Reshaping a minibinder against DsbA

The starting design is a 72-residue minibinder that lays three strands and a loop against the thiol:disulfide interchange protein DsbA of Bordetella parapertussis. All structures and binding outcomes here are computed predictions, not measurements.

Target: QGAQQYVNINPPMPSDTPGKIEVLEFFAYTCPHCAAIEPMVEDWAKTAPQDVVLKQVPIAFNAGMKPLQQLYYTLQALERPDLHPKVFTAIHTERKRLFDKKAMGEWAASQGVDRAKFDSVFDSFSVQTQVQRASQLAEAAHIDGTPAFAVGGRYMTSPVLAGNDYAGALKVVDQLIVQSRK

Starting binder: MKFTEEEAEEIFERLRRRLKGKRVKISDYYLDEESGEAYFFFFYSSPGGELAIKASKDYDEFKRQLEEFLRR

The two are predicted to dock like this:
Amino acid sequence: QGAQQYVNINPPMPSDTPGKIEVLEFFAYTCPHCAAIEPMVEDWAKTAPQDVVLKQVPIAFNAGMKPLQQLYYTLQALERPDLHPKVFTAIHTERKRLFDKKAMGEWAASQGVDRAKFDSVFDSFSVQTQVQRASQLAEAAHIDGTPAFAVGGRYMTSPVLAGNDYAGALKVVDQLIVQSRK
Amino acid sequence: MKFTEEEAEEIFERLRRRLKGKRVKISDYYLDEESGEAYFFFFYSSPGGELAIKASKDYDEFKRQLEEFLRR
């Protein structure tokens, strides 16, 4: 009670977006809490200040989660970010086991994605590079659970730290943005 | 040392029953047929936290990882 609702990231993370405050959302498609907060993050992003950029970072706590990271970046590269929330629905509501390339490709095809293009991008060097960067960011922020938010490379908060509250976590993010400007 | 589907399913169902009513739950498992490695996806009942644990037939290491996760 009265506990601080964020932790400091030491050492501070470098920014990939000079001149803006990066808000990194660390997530996993298999995380039901990430599925629950997704609509709130989407709404939050629509009203973010111009000096703030949201970047979503898929995490892998081990090699078995790597295909989930690849799925995120593949859908982004194929210009289908609209499918991001549908992956959560497929896993958590429809109970589809989208855990390997074959299952993911079949699902993507059912959503109108060209299967051969999906397969090629999924294994591409570009996706592999983004996956490696995502894991580096999670390690630098000491992420051990999802969802989690790193703000300005200096602060980390989460629904747990914000009192087990999804909306509360985003309010803390807003406070940390102000704190990052100082 | 490869896991079979039967072994992975047995571990999954045992863990699901053991974790009933706990703050940590198990949602699914994944067996990589090529490597024979099994992965188990855990999450906290309250918001925040998911972990995939790679099972090993070195059961001491597997138990140690699971115990660490459950202590958090």
């Amino acid at each position: 009670q009265g506990a601080q609702q964020y932790v400091n990231i030491n050492p501070p993370m470098p920014s990939d977006t000079p001149g803006k405050i990066e808000v990194l959302e660390f997530f996993a498609y298999t995380c039901p809490h990430c599925a629950a907060i997704e609509p709130m993050v989407e709404d939050w992003a629509k009203t973010a200040p111009q000096d703030v950029v949201l970047k979503q970072v898929p995490i892998a706590f081990n090699a078995g989660m790597k295909p989930l990271q690849q799925l995120y970046y593949t859908l982004q590269a194929l210009e289908r970010p609209d499918l991001h929330p549908k992956v959560f629905t497929a896993i958590h509501t429809e109970r589809k086991r989208l855990f390997d390339k074959k299952a993911m490709g079949e699902w993507a095809a059912s959503q109108g994605v060209d299967r051969a293009k999906f397969d090629s991008v999924f294994d591409s060097f570009s996706v592999q590079t983004q996956v490696q960067r995502a894991s580096q960011l999670a390690e630098a922020a000491h992420i051990d659970g999802t969802p989690a938010f790193a703000v300005g490379g200096r602060y980390m908060t989460s629904p747990v730290l914000a009192g087990n509250d999804y909306a509360g976590a985003l309010k803390v993010v807003d406070q940390l943005i102000v704190q990052s400007r100082k | 040392m490869k896991f079979t589907e039967e072994e992975a399913e047995e571990i999954f169902e045992r863990l699901r029953r053991r974790l009933k009513g706990k703050r940590v739950k198990i949602s699914d498992y994944y067996l990589d047929e090529e490597s024979g490695e099994a992965y188990f996806f855990f999450f906290y009942s309250s918001p925040g936290g998911e972990l995939a644990i790679k099972a090993s037939k070195d059961y001491d290491e597997f138990k140690r990882q699971l115990e660490e996760f459950l202590r958090r």

On the binder's first strand, D28 forms a salt bridge with target R97 and joins Y30 against target F99. On the second, Y39, F41 and F43 cover target N62, G64, T30, F99 and P32. The following loop sets P47 among target H33, P159, N164 and Y166, and the third strand passes target N62 and M65. Each mutant is made from the parent, meaning the best design so far, and every swap names a binder position.

1. What does S27Y/F43I/G48L do to the starting design? The mutant is predicted to bind worse and is dropped. In the parent, F43 rests on target P32, while S27 and G48 only graze DsbA. The mutant cannot be placed reliably, so its contacts offer no explanation.

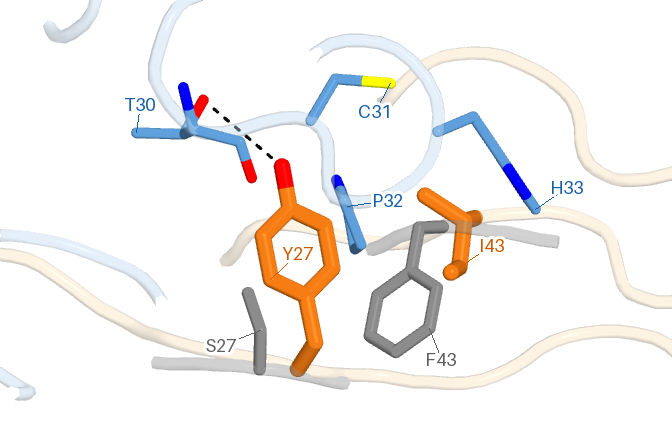
S27Y and F43I near target T30, C31, P32 and H33, with old side chains gray, new ones orange and target residues blue. Only one of the repeated predictions is pictured each time, with dashes for its possible hydrogen bonds; only those that persist from model to model count as bonds in the text.

2. How does S46R/A55S, in the loop and third strand, fare? Predicted binding is improved, and this becomes the parent. R46 keeps serine's backbone hydrogen bond to target H33, S55 brushes target N62 where alanine had no lasting contact, and P47 leaves target P159. These small changes do not account for the gain.

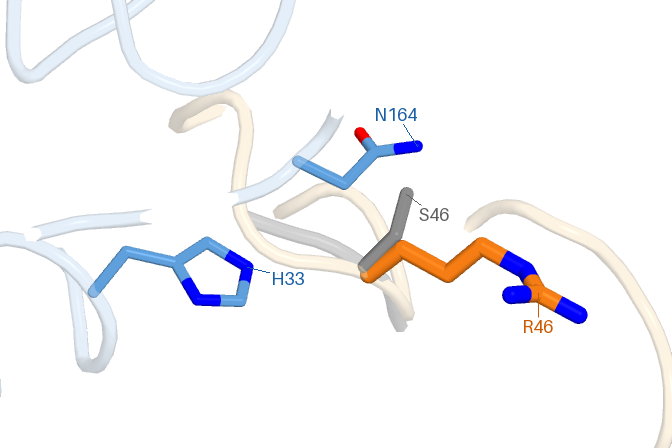
S46R beside target H33 and N164.

3. What follows from Y44E/L51V/I53S on the second and third strands? It outperforms the parent in silico, and all three swaps carry forward. L51 and I53 hardly reached DsbA. Now V51 nestles against target C31, F61, G145 and T146 and pairs its backbone with that of target D144, while S53 hydrogen-bonds to target N62. E44 retains the backbone bond to target H33. Smaller side chains may let the third strand settle closer, though no swap is tested alone.

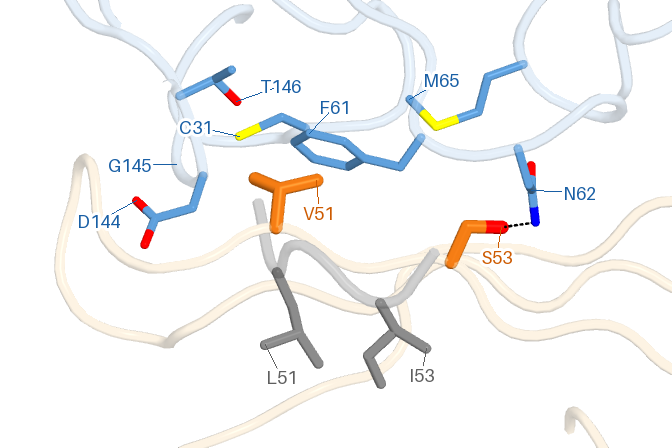
L51V and I53S with target C31, F61, N62, D144 and T146.

4. Does S27F/A52L, on the first and third strands, help or hurt? It is predicted to be harmful, so the parent stays. S27 hydrogen-bonded to the backbone of target T30; F27 instead lies against target T30, I91, H92 and F99. L52 loses alanine's faint touch on target F61, and binder R16 approaches the likewise positive target R95. The added nonpolar contact may be poor compensation for the lost bond.

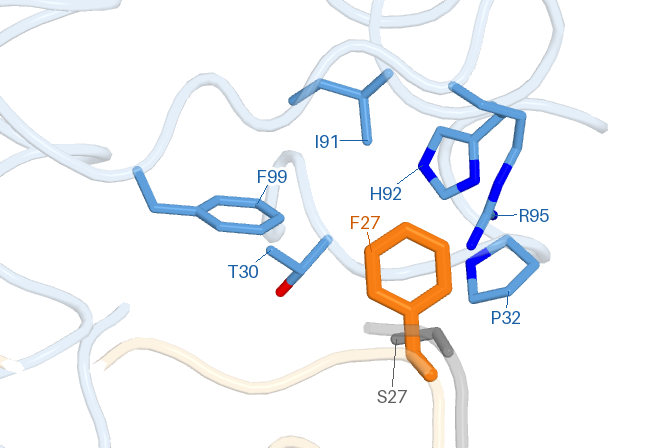
S27F among target T30, I91, H92, R95 and F99.

5. What happens when the loop takes P47N/G48M? Predicted binding is greatly reduced, and neither swap is kept. The parent's P47 fits among target H33, P159, N164 and Y166, and the backbones of P47 and G48 bond to target V160 and T146, respectively. No dependable pose emerges for the mutant. Rigid proline followed by flexible glycine plausibly shapes the turn that these bonds need.

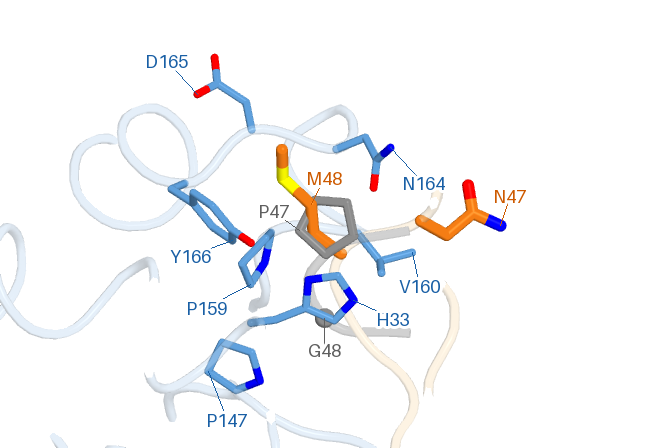
P47N and G48M near target H33, P159, V160, N164 and Y166.

6. How does D28A/F43Y/K54A, one swap per strand, compare? It is inferior by the score and is set aside. A28 still meets target F99 but lacks the parent's salt bridge to target R95. Y43 adds target H33 to its contact with target P32, A54 loses a marginal touch on target N62, and Y39 leaves target A63. No single cause stands out.

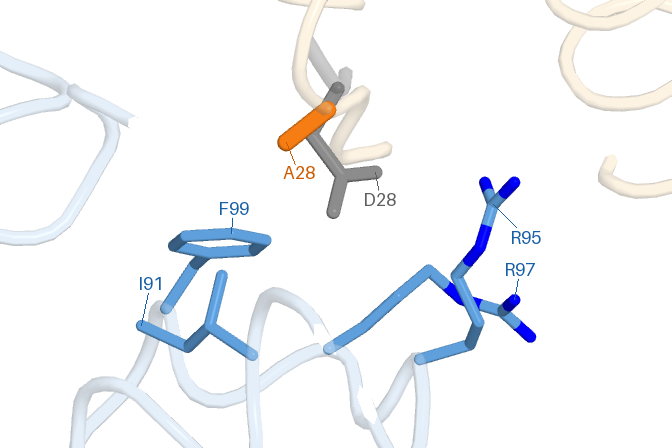
D28A with target I91, R95, R97 and F99.

7. What about D28F/E50P, in the first strand and loop? This mutant underperforms in silico, leaving the parent in place. F28 trades the salt bridge for wider contact with target T30, I91 and H92, while P50, like glutamate, only skims target D144 and G145. S27 loses its bond to target T30 and F41 its contact there, suggesting that the new ring crowds its neighbors.

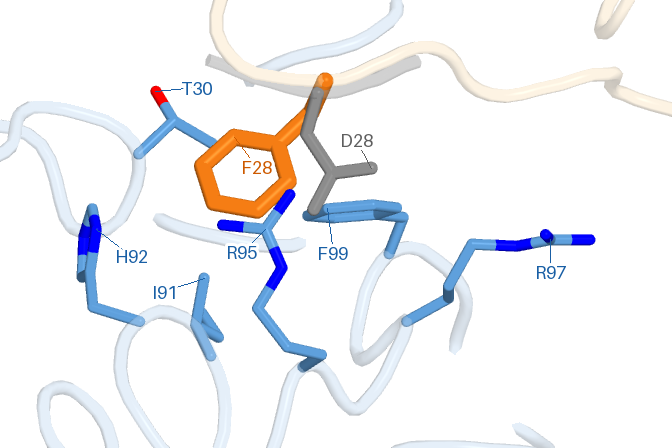
D28F among target T30, I91, H92 and F99.

8. Where does S53Y/K63E, in the third strand and second helix, leave the design? It is predicted to bind worse and is discarded. Binder position 63 makes no steady contact with either charge. Y53 scarcely reaches target N62, to which serine hydrogen-bonded. Tyrosine also has a hydroxyl, but probably holds it too far from the strand to serve here.

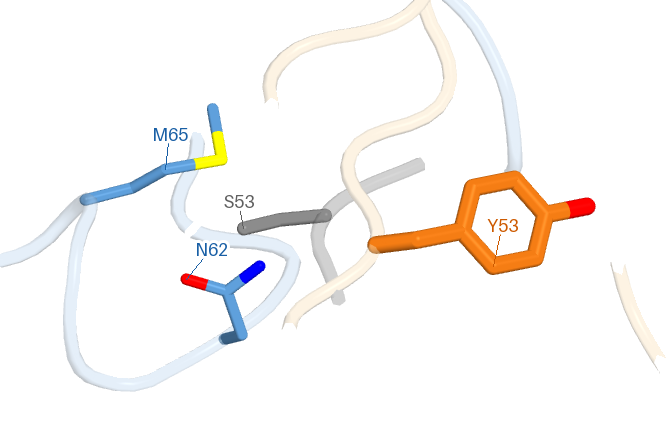
S53Y beside target N62 and M65.

9. What is the effect of L31F/S53F, on the first and third strands? Predicted binding is reduced, and the parent stands. Binder position 31 stays out of the interface, while F53 has no hydroxyl to offer target N62. E50 gains bonds to target T30 and C31, but S27 and S45 lose theirs to target T30 and H33. Bulk at position 53 may shift how the sheet sits.

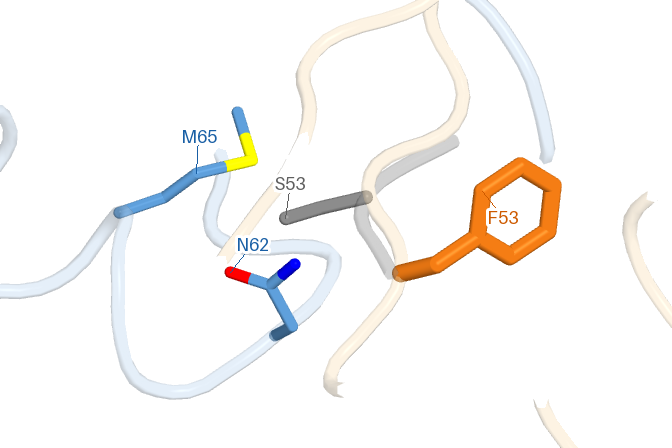
S53F beside target N62 and M65.

10. How does the design respond to G49I/A52W, in the loop and third strand? The pair is predicted to be harmful and is not retained. I49 presses on target V160, which glycine only brushed, while W52 finds no steady partner. Y39 and F41 lose target A63 and M65, respectively, and S27 loses its bond to target T30. A local gain seems to come at the expense of the wider fit.

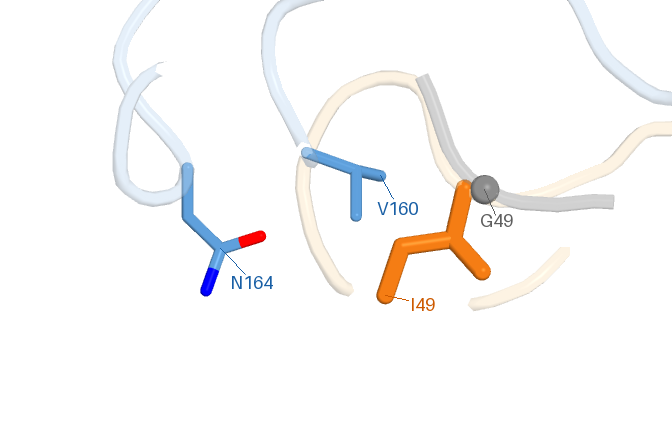
G49I near target V160 and N164.

11. What comes of replacing two strand tyrosines with Y30M/Y39F? The result is inferior by the score, so both tyrosines stay. M30 holds target F99 but loses target D100, whereas F39 keeps tyrosine's contacts with target N62, A63 and G64. That points toward position 30, although the missing hydroxyl at 39 could also matter.

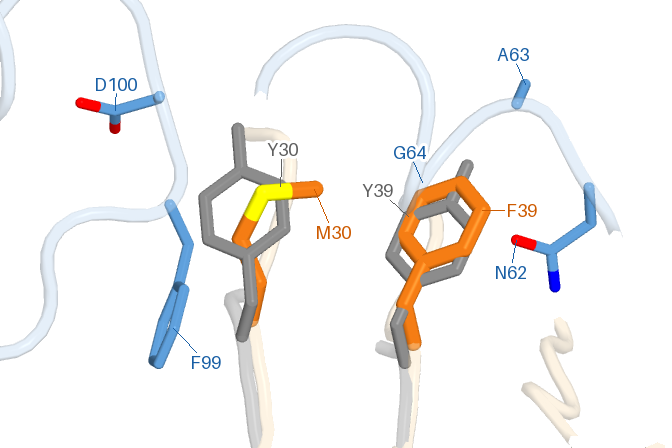
Y30M and Y39F with target N62, A63, G64, F99 and D100.

12. How does R46P/S53D, in the loop and third strand, turn out? It is predicted to bind far worse and is dropped. P46 keeps the backbone bond to target H33 but touches target N164 in place of V160, and P47 loses target H33 and P159. D53 meets target N62 without a hydrogen bond. A distorted loop, the missing bond or both could be responsible.

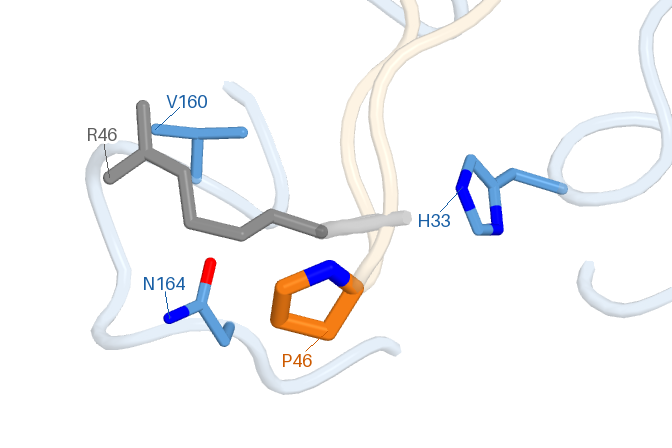
R46P near target H33, V160 and N164.

13. What does D28I/G49S do in the first strand and loop? It underperforms badly in silico, and the parent remains. D28 engaged target R95 and F99, and G49 lay lightly along target G145, T146 and V160. Even serine might disturb a turn that relies on glycine's flexibility, but the mutant's placement is too uncertain to tell.

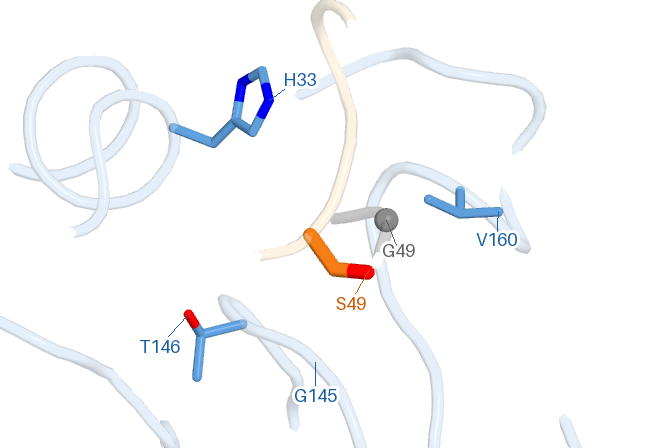
G49S with target H33, G145, T146 and V160.

14. Is D28R/E44Y/G48I, spanning two strands and the loop, a gain or a loss? Predicted binding is sharply reduced, so nothing carries forward. Without a trustworthy pose, reasons are conjecture. R28 puts a positive charge where aspartate paired with target R95, and branched I48 may upset glycine's backbone bond to target T146. Y44 simply restores the starting residue.

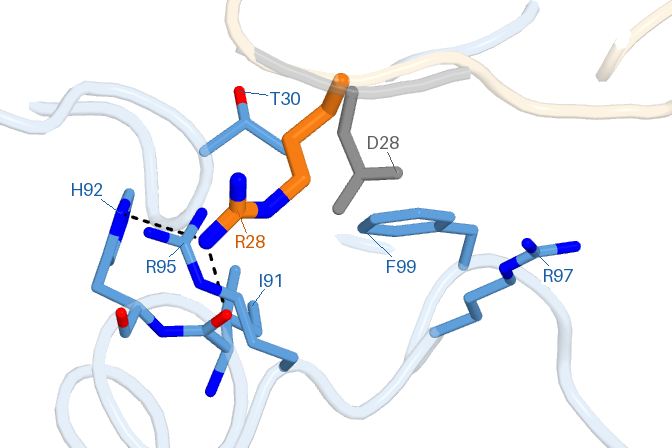
D28R near target R95, R97 and F99.

15. What if the first strand carries S27P/Y30W? The mutant is far inferior by the score and is abandoned, with no convincing position on DsbA. S27 bonded to target T30, and Y30 lay on target F99 and D100. Proline lacks both a hydroxyl and a backbone NH, and tryptophan may be too large, so either swap could be at fault.

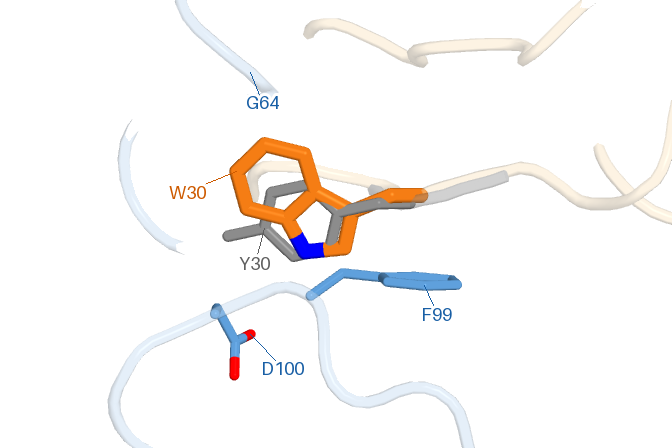
Y30W near target G64, F99 and D100.

16. How does the loop take R46Y/G48L? The combination is predicted to be very harmful, and the parent is kept. Y46 touches target N164 and L48 touches target H33, but the backbone bonds from position 46 to target H33 and from 48 to target T146 disappear. Y39 also leaves target N62 and A63. Side-chain bulk appears to be no substitute for a closely seated backbone.

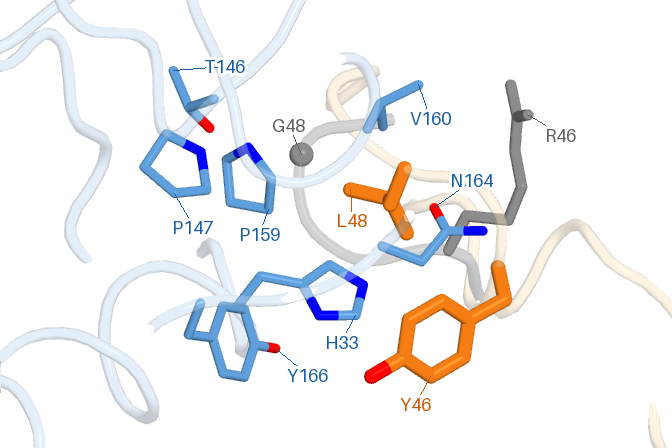
R46Y and G48L among target H33, T146, V160 and N164.

17. What results from D28W/G49E, in the first strand and loop? It is predicted to bind much worse and goes no further. Tryptophan cannot form aspartate's salt bridge, and glutamate adds bulk and charge where glycine skimmed target G145 and T146. Crowding or repulsion from target D144 is conceivable, but there is no reliable pose to confirm either.

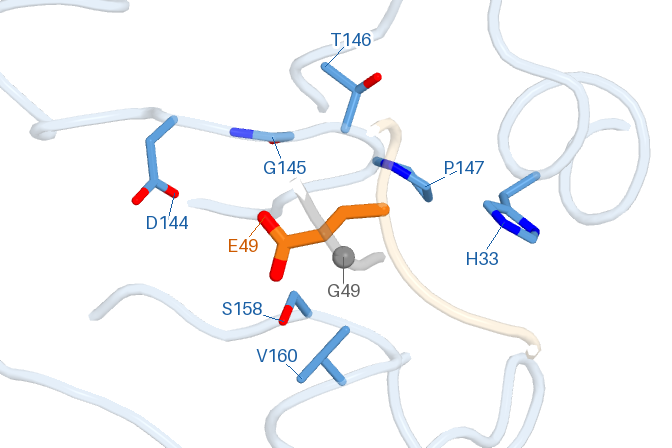
G49E with target D144, G145, T146 and V160.

18. How does Y30Q/G48I/S55T, across two strands and the loop, perform? It underperforms by a wide margin in silico and is rejected. The swaps remove the ring on target F99 and D100, replace the glycine bonded to target T146, and enlarge a serine that grazed target N62. The new pose is doubtful, though every mutant with a bulky residue at 48 has lost ground.

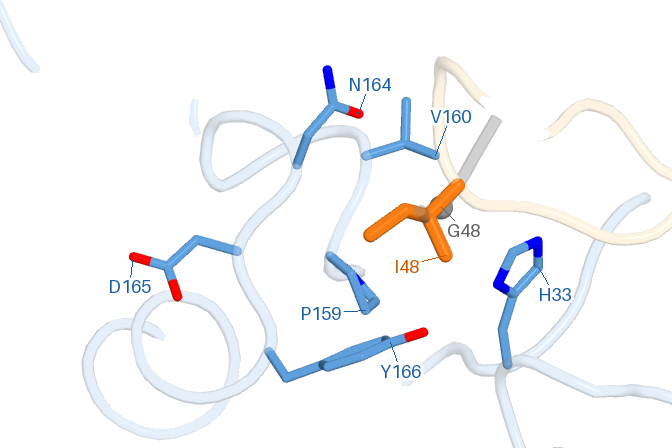
G48I near target H33, P159, V160 and N164, with the old binder laid onto the new pose.

19. What does D28N/Y30H bring to the first strand? It is predicted to bind better and becomes the parent. N28 stays on target F99 without the salt bridge to target R95, so that bridge appears dispensable. H30 preserves tyrosine's contacts with target F99 and D100 using a smaller polar ring. Y29 gains a hydrogen bond to target R97 and F43 reaches target H33, but both contacts also arise in losing mutants and cannot alone explain the gain.

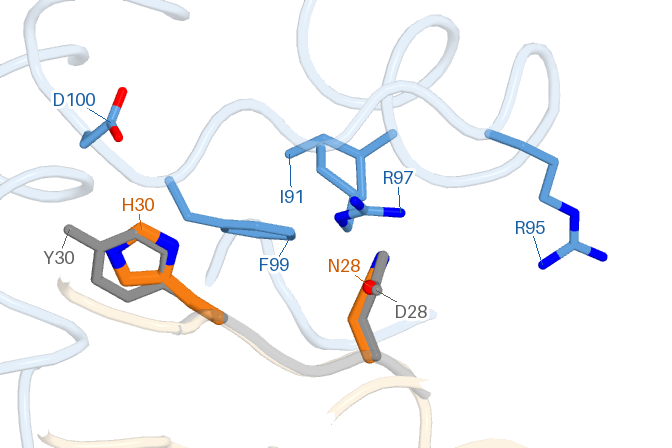
D28N and Y30H with target R95, R97, F99 and D100.

The best design overall carries D28N/Y30H/Y44E/S46R/L51V/I53S/A55S. It is predicted to bind far better than the start, with moderate confidence in the modelled interface.

Final binder: MKFTEEEAEEIFERLRRRLKGKRVKISNYHLDEESGEAYFFFFESRPGGEVASKSSKDYDEFKRQLEEFLRR

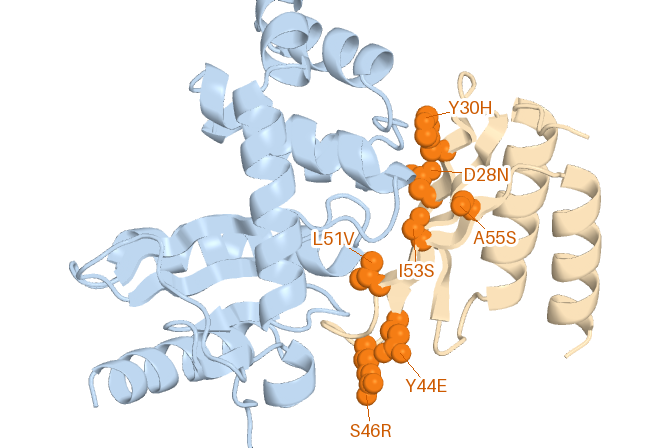
The final complex, with the target pale blue, the binder pale orange and side chains that differ from the start as orange spheres.

The predictions favor a binder that brings its backbone close to DsbA. Binder positions 44 to 46 bond through their backbones to target H33, P47 sits among target H33, P159, N164 and Y166, and G48 and G49 bond to the backbone of target T146. The third strand does best with compact residues: nonpolar valine at 51 against target C31 and F61, and serine at 53 bonding to target N62.

Across the rest of the sheet, the favored pattern is a small hydrogen-bonding residue at 27 for target T30, a modest polar residue at 28 and a polar ring at 30 beside target F99, and aromatics at 39, 41 and 43 over the surface from target G64 to P32. The predictions argue against replacing P47 or either loop glycine, adding bulk at 27, 28, 52 or 53, and introducing proline at 27, 46 or 50. Because every mutant combines swaps, each of these preferences remains an inference.